The target is a Nudix hydrolase domain-containing protein from Pseudomonadota.

Target sequence: MRRPMTLGVRGVVVNGEGRVLLLRHTYTPGWHFPGGGVEKGETCPLALLRELSEEAGVETSAADLRLVSAHANHGFFPNDHVLVYRIDRWTPGTPTQRGEIAETGLFDPLVPPEGVSAGTRRRLGELFGGQPVSDRW

Starting minibinder: SLYDEDDDSFVDYLKGYSGDELIAVAKEVAAYFKDDDPEFYKFYMDRIAAAKGNKDELLKIIYDALRAQID

Modelled complex:
Amino acid sequence: MRRPMTLGVRGVVVNGEGRVLLLRHTYTPGWHFPGGGVEKGETCPLALLRELSEEAGVETSAADLRLVSAHANHGFFPNDHVLVYRIDRWTPGTPTQRGEIAETGLFDPLVPPEGVSAGTRRRLGELFGGQPVSDRW
Amino acid sequence: SLYDEDDDSFVDYLKGYSGDELIAVAKEVAAYFKDDDPEFYKFYMDRIAAAKGNKDELLKIIYDALRAQID
């Protein structure tokens, strides 16, 4: 079985108070950014707009997605790469994947919740904590 | 397609595997978490053990753990 290169997108959604949106899925422990895989025929911005709307009810436009970093995500799919976008301008909507989302929250990015994933913690340190940007997830 | 980011297609392919083969796959998928998120790794390893070779449960574990890596 041949495993092609894959792309994922993650959204760092920031509100007017500087808090960051994180969520927990029902099928795994831990807090993560909203996001997911880029599907065939999608661009990275379109994939992120879809995931933000579906998972978190975050409505925004491609013009408001700022690409900030890219990381190698070595896992079962060893050629996976993740793009990180920052979103400062958005409006709330109704998420459609409510059965797969256990919880959402807005957190101080310097004091993330207990159980935040290591990859998420690293991105928060890079974006808000002055840490140098890694080329790995 | 044969192999892409569509986890459902890969999981459907695995339905022909034995319980022992599914355990091996589930452990390989869970290994993603081992170094950086050892409590997540433990979560999946405990589920694998509790499945006791049940194929439906092992397929669910694989699907959940794959989604956790690329969702």

Every structure and binding outcome here is a prediction from a modelled interface, not a measurement.

## Step 1: D6->L/D71->L

The predicted consequence of D6->L/D71->L for complex formation is a large gain over the start. Neither aspartate has a firm hold on the target. L6, in helix 1, now rests against target R3 and P4, while the terminal L71 settles against target H25, T28 and H32 and hydrogen-bonds through its backbone to S117 and T120. Burying leucine is probably easier than burying a carboxylate, though the credit cannot be divided between the sites. This variant becomes the incumbent, the design on which further changes are made.

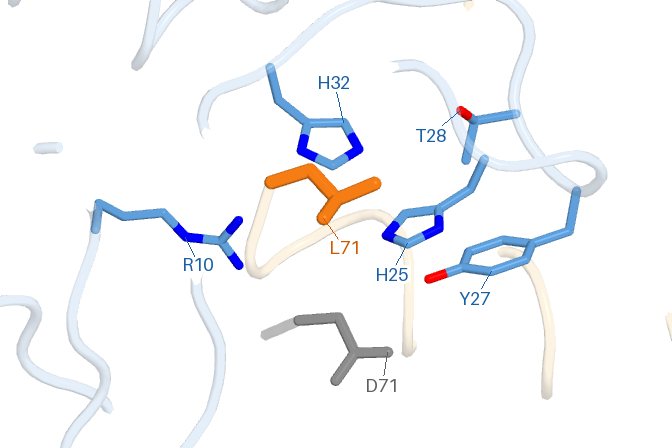
D71->L with the old binder laid onto the new pose, showing the old side chain in gray, the new in orange, and target R10, H25, Y27, T28 and H32 in blue. Dashes in these pictures mark polar contacts in a single prediction; the discussion ignores those that don't recur across predictions.

## Step 2: F10->S/I70->P

From what the model says, F10->S/I70->P likely diminishes binding severely. In the incumbent, F10 lies against target F76 and F77, and the backbone of I70 hydrogen-bonds to target R10. The variant cannot be placed reliably, so we have only chemistry to go on: serine gives up the aromatic surface, and proline may distort the end of helix 4. Neither change is kept.

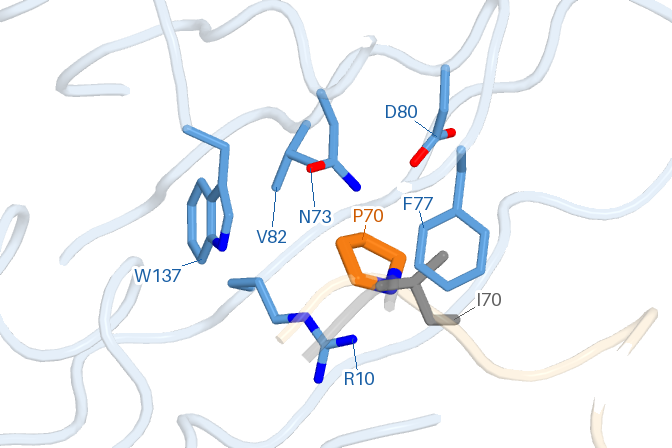
I70->P with target R10, N73, F77, D80, V82 and W137.

## Step 3: D36->S/L66->P

The D36->S/L66->P variant is predicted to bind far less tightly than the incumbent. D36 normally forms a salt bridge with target R122, and L66 leans on target F76 and F77. Again there is no trustworthy pose. Serine cannot supply the charge, and proline within helix 4 probably disrupts its backbone hydrogen bonding, so either could be responsible. The incumbent stands.

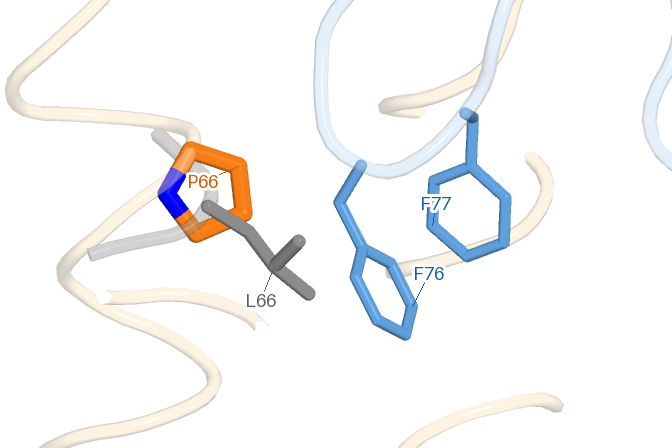
L66->P, with the variant laid onto the earlier design's pose, beside target F76 and F77.

## Step 4: E28->I/Y44->N

With E28->I/Y44->N in place, modelled engagement of the target is far worse. Position 28 touches target F76 with either side chain. Y44, however, reaches from helix 3 to hydrogen-bond with the backbone of target Y27, whereas the shorter asparagine finds no lasting contact. Binder Y32 and D37 also lose their hydrogen bonds to target N73 and A118. I suspect the missing ring, although the pairing prevents a firm assignment. Both changes are dropped.

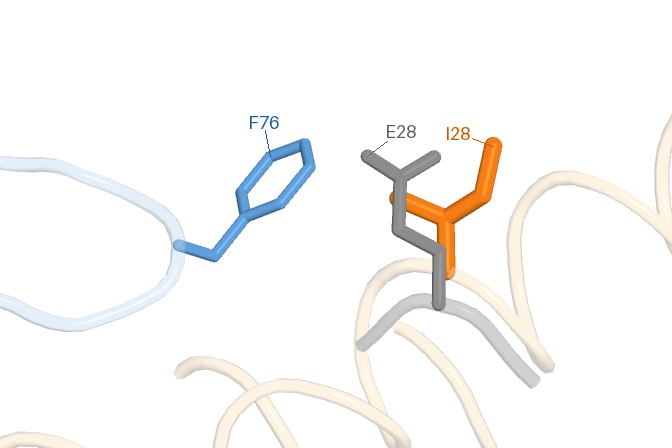
E28->I next to target F76.

## Step 5: D7->V

The binder bearing D7->V is expected to stick to the target better than the incumbent. It gives up a salt bridge to target R3, and the valine only grazes target F77, so the local contacts hardly explain the gain. The binder's N-terminus does rearrange: S1 meets target G37 and L2 meets target P4 and T6, while hydrogen bonds to target E39 and G8 disappear. Perhaps helix 1 sits better without the salt bridge. V7 is carried forward.

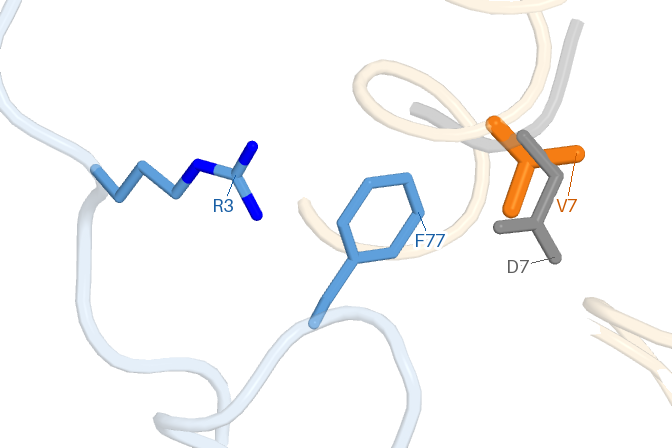
D7->V with target R3 and F77.

## Step 6: A68->G

The sequence containing A68->G binds with essentially unchanged tightness in the prediction. The alanine methyl rests on target T28, whereas glycine only brushes target Y27 and T28, and binder Y44 picks up a contact with target P29. Either the methyl contributes little or that new contact compensates. The incumbent keeps its alanine.

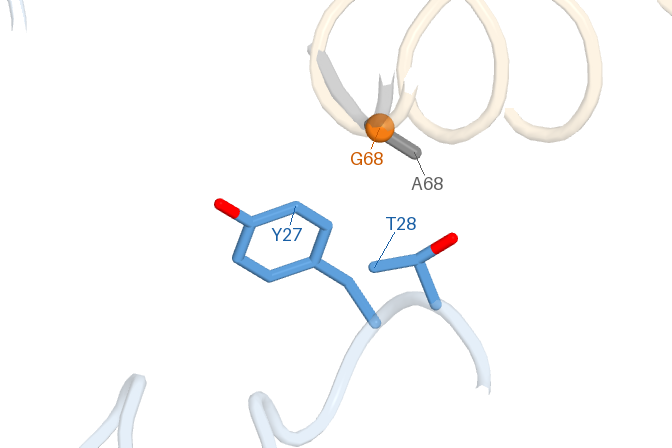
A68->G beside target Y27 and T28.

## Step 7: S1->D/Q69->V

For complex formation, S1->D/Q69->V means a computed loss. D1 keeps the serine's contact with target G37 and adds hydrogen bonds to target G37 and E39, but brings its negative charge near target E51. V69 touches target F77, yet lacks the hydrogen bonds that Q69 makes to target N73 and the backbone of F76. Repulsion, the lost polar anchoring of helix 4, or both could outweigh the additions. The pair is set aside.

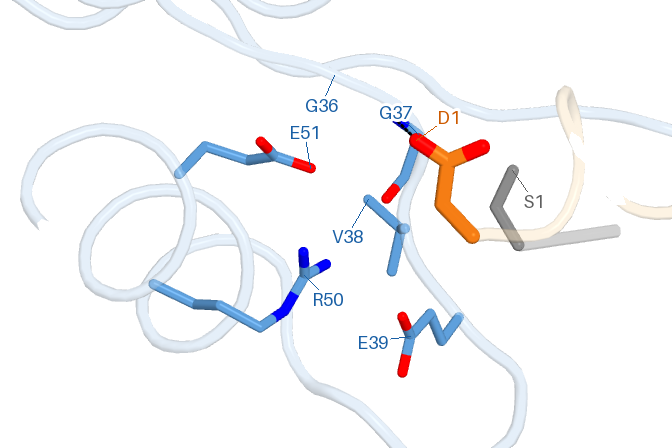
S1->D among target G36, G37, V38, E39, R50 and E51.

## Step 8: V29->L/I70->H

According to the model, V29->L/I70->H likely has no real effect on binding. Leucine at 29 meets target F76 as valine does. H70 retains the backbone hydrogen bond to target R10, touches target G37 and adds a hydrogen bond to target D80. Meanwhile binder Y32 trades its bond to target N73 for contact with F76. These shifts may cancel, or each may be small. The incumbent is unchanged.

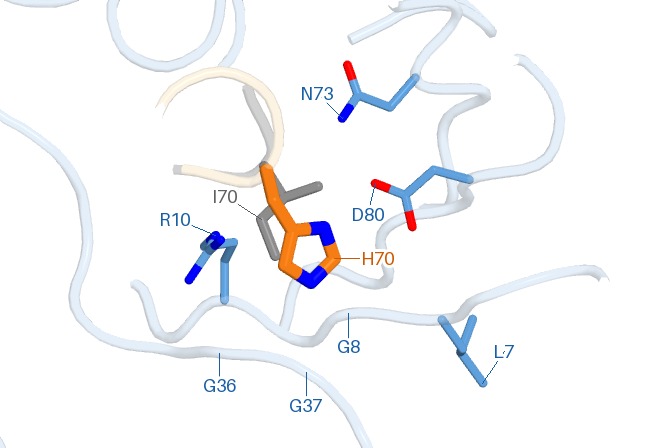
I70->H with target residues including R10, G37, N73 and D80.

## Step 9: F43->L

The F43->L variant is predicted to bind less tightly than the incumbent. Both side chains reach target P29, but an aromatic face generally suits a proline ring better than a branched aliphatic group does, which may be the difference. Binder Y32 again exchanges target N73 for F76, though that came without a net penalty in step 8. F43 stays.

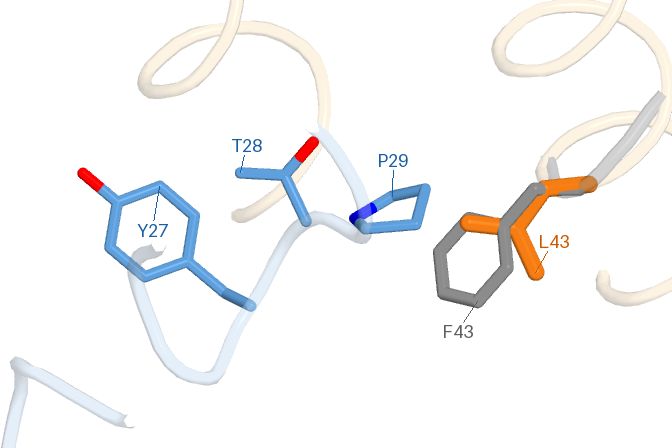
F43->L beside target Y27, T28 and P29.

## Step 10: S1->N/F40->Y

With S1->N/F40->Y in place, the target is expected to be engaged less well. Residue 1 moves from target G37 to target E39. Y40 keeps the phenylalanine's contacts with target P29, G30 and S117 and adds T28. Across the interface, however, binder E28 and V29 leave target F76, and binder F10 leaves target F77. The extra hydroxyl may nudge the binder away from that patch, but the altered N-terminus could too. Neither is retained.

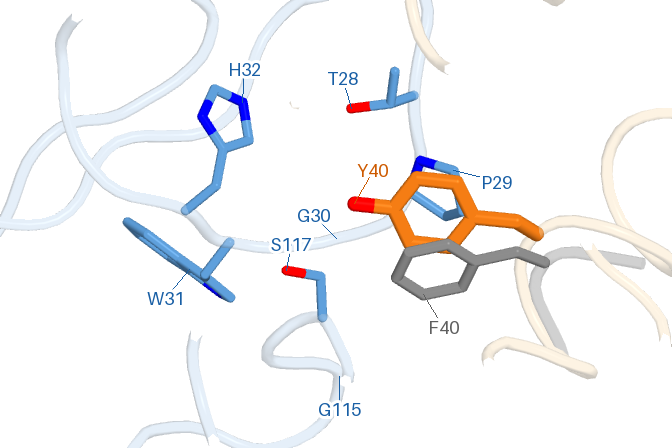
F40->Y with target residues including T28, P29, G30 and S117.

## Step 11: D37->V/I70->N

The binder bearing D37->V/I70->N sticks far worse than the incumbent in the model. V37 still touches target A118 but cannot accept the aspartate's hydrogen bond from its backbone. N70 preserves the backbone bond to target R10 and adds one to target D80, much as histidine does in step 8. That resemblance points to the loss of D37, in the loop after helix 2, as the likelier cause, without proving it. Both changes are discarded.

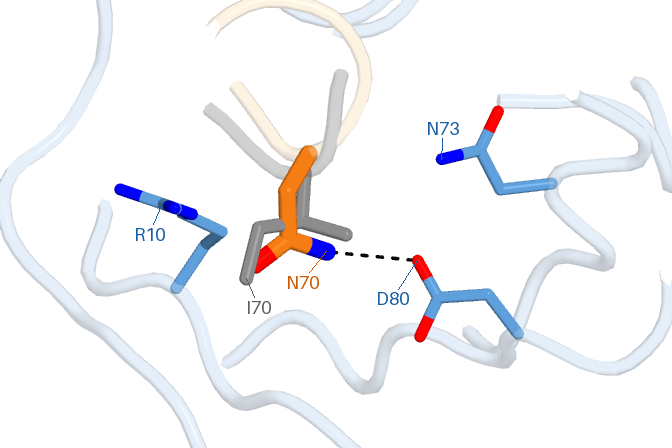
I70->N with target R10, N73 and D80.

## Step 12: L71->E

The sequence containing L71->E is computed to bind more loosely. Glutamate occupies the leucine's site against target H25, Y27 and H32, and even adds a salt bridge to R10 and a hydrogen bond to Y27. Binder Y44 switches its hydrogen bond from target T28 to the Y27 backbone, and binder A68 loses T28. Presumably the new polar contacts do not repay the cost of stripping water from a carboxylate among these rings. Leucine remains.

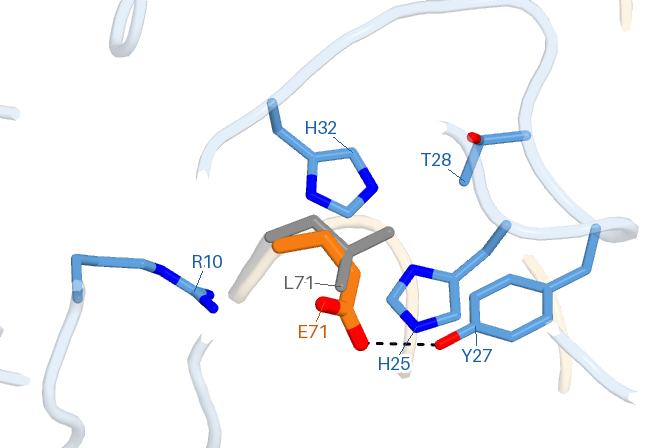
L71->E among target R10, H25, Y27, T28 and H32.

## Step 13: F40->V/I70->H

The predicted effect of F40->V/I70->H on complex formation is a gain. The smaller V40 keeps target P29 but gives up G30 and S117. H70 holds the backbone bond to target R10 and adds a hydrogen bond to target D80, which binder Y3 now touches too. Since the same histidine gives no net benefit alongside V29->L, less bulk at 40 may help the binder seat itself, but neither change is tested alone. This variant becomes the incumbent.

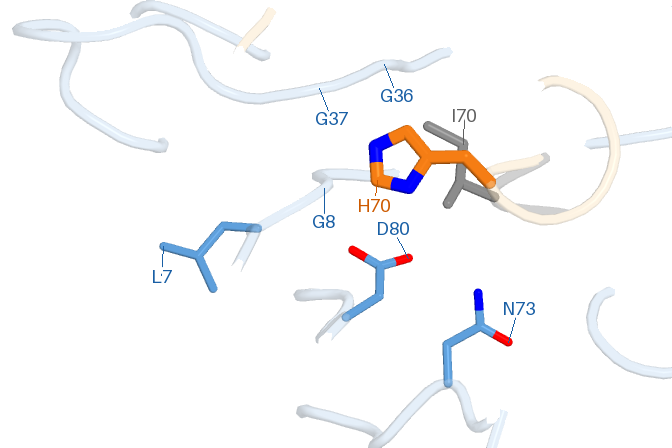
I70->H with target L7, G8, G36, G37, N73 and D80.

## Step 14: R67->W

From what the model says, R67->W likely weakens binding. Arginine does double duty here, lying along target Y27 and forming a salt bridge with target E100. Tryptophan preserves the Y27 contact but has no charge to offer E100. With no other contacts shifting, the lost ion pair is the simplest reading. R67 is kept.

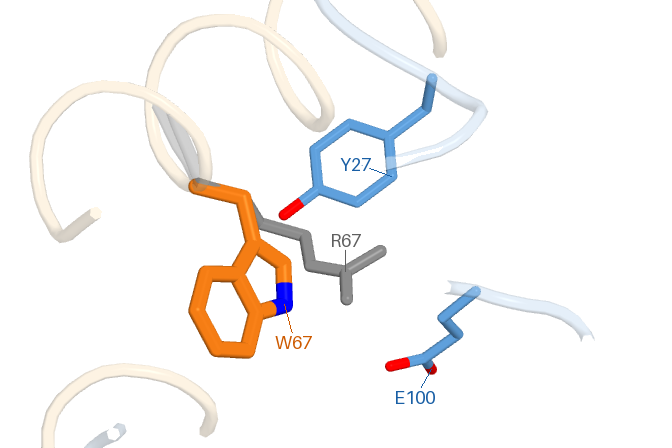
R67->W with target Y27 and E100.

## Step 15: K27->E/Y44->F

The K27->E/Y44->F variant is predicted to bind about as tightly as the incumbent. Binder position 27 has no persistent target contact with either charge. F44 replaces the tyrosine's hydrogen bond to target T28 with simple packing. Elsewhere, binder Y32 loses its bond to target N73, and binder E39 no longer sits near the like charge of target E114. Set beside the asparagine of step 4, this suggests the ring at 44 matters more than its hydroxyl. The incumbent stays.

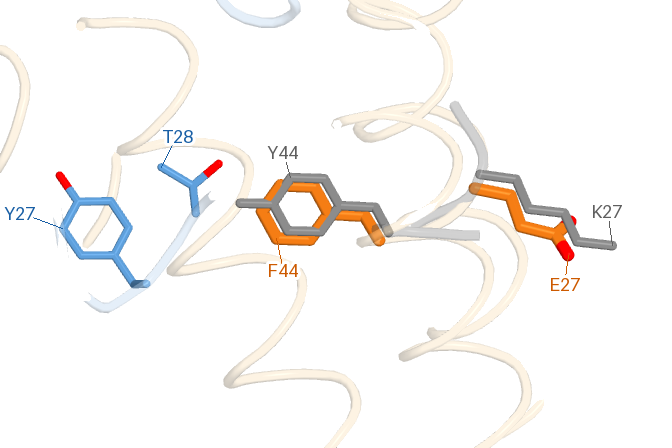
Y44->F and K27->E, with target Y27 and T28.

## Step 16: L66->Y

With L66->Y in place, modelled engagement is worse than the incumbent's. Leucine spans target F76 and F77, while tyrosine reaches only F77, and binder Y3 and L6 both lose their hold on that same residue. The larger side chain seems to crowd a cluster shared by helices 1 and 4. The change is not adopted.

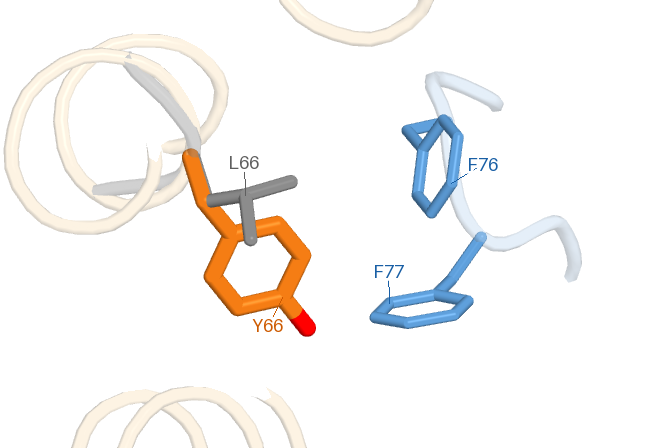
L66->Y beside target F76 and F77.

## Step 17: F43->W

The binder bearing F43->W is expected to stick about as well as the incumbent. The indole keeps the contact with target P29 and extends to T28, with no evident benefit. Together with the leucine of step 9, this fits a preference for an aromatic face against the proline, with some latitude in size. Phenylalanine remains.

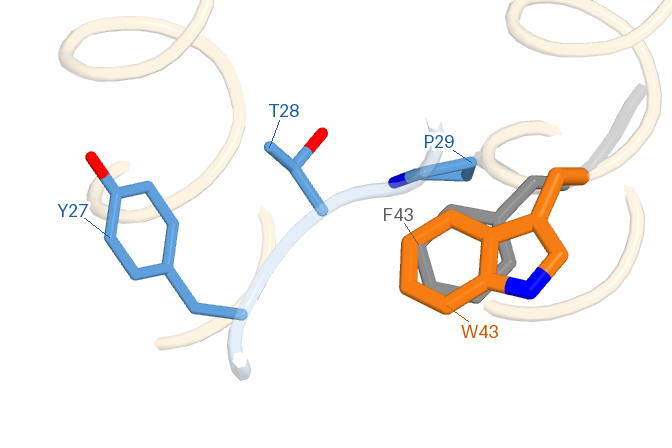
F43->W beside target Y27, T28 and P29.

## Step 18: R67->I/A68->H

The sequence containing R67->I/A68->H is predicted to bind much more loosely. I67 loses the salt bridge to target E100 and scarcely reaches target Y27. Where alanine simply touches target T28, H68 hydrogen-bonds to it and to the backbone of P29, but binder V40 and D64 lose target P29 and Y27 respectively. The missing charge probably hurts, as in step 14, and histidine may also wedge its neighbours off this loop. Neither change is kept.

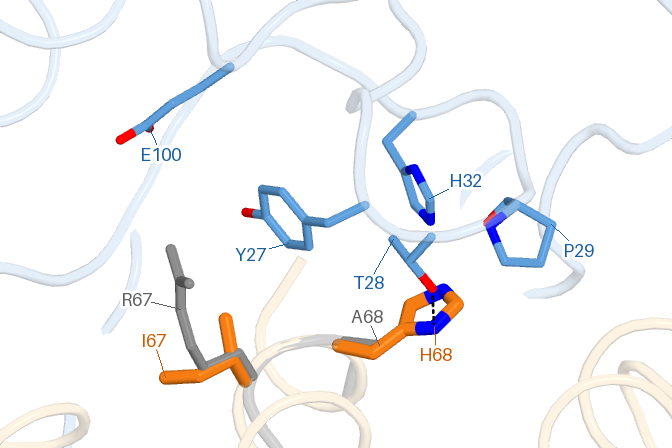
A68->H and R67->I with target Y27, T28, P29, H32 and E100.

## The resulting design

The best design overall is that of step 13, carrying D6->L/D7->V/F40->V/I70->H/D71->L. It is predicted to bind far better than the start, with a confidently modelled interface.

Final sequence: SLYDELVDSFVDYLKGYSGDELIAVAKEVAAYFKDDDPEVYKFYMDRIAAAKGNKDELLKIIYDALRAQHL

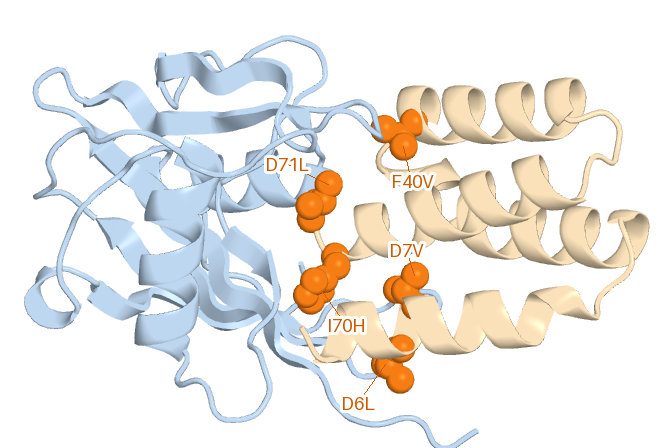
The whole final complex, with the target pale blue, the binder pale orange and the side chains that differ from the start as orange spheres.

## What this target wants

The predictions favor a fitted hydrophobic cover for target F76 and F77, supplied chiefly by binder Y3, L6, F10, V29 and L66, with valine preferred over aspartate at nearby position 7. Along target Y27 to P29, they favor aromatic rings at binder 43 and probably 44, and appear to prefer modest side chains at 40 and 68. Binder 71 does best as leucine against target H25, Y27 and H32.

Among polar contacts, binder R67 pairing with target E100 has the most direct support. Paired changes also suggest keeping binder D36 for target R122, D37 for the backbone of target A118, and Q69 for target N73 and F76. Histidine at binder 70, reaching target D80, is favored in combination with V40.

The predictions argue against an acid at binder 71, tyrosine at 66, leucine at 43, losing the charge at 67 and, less certainly, proline in helix 4. Extra hydrogen bonds alone are a poor guide, since several variants add them and are still predicted to bind worse.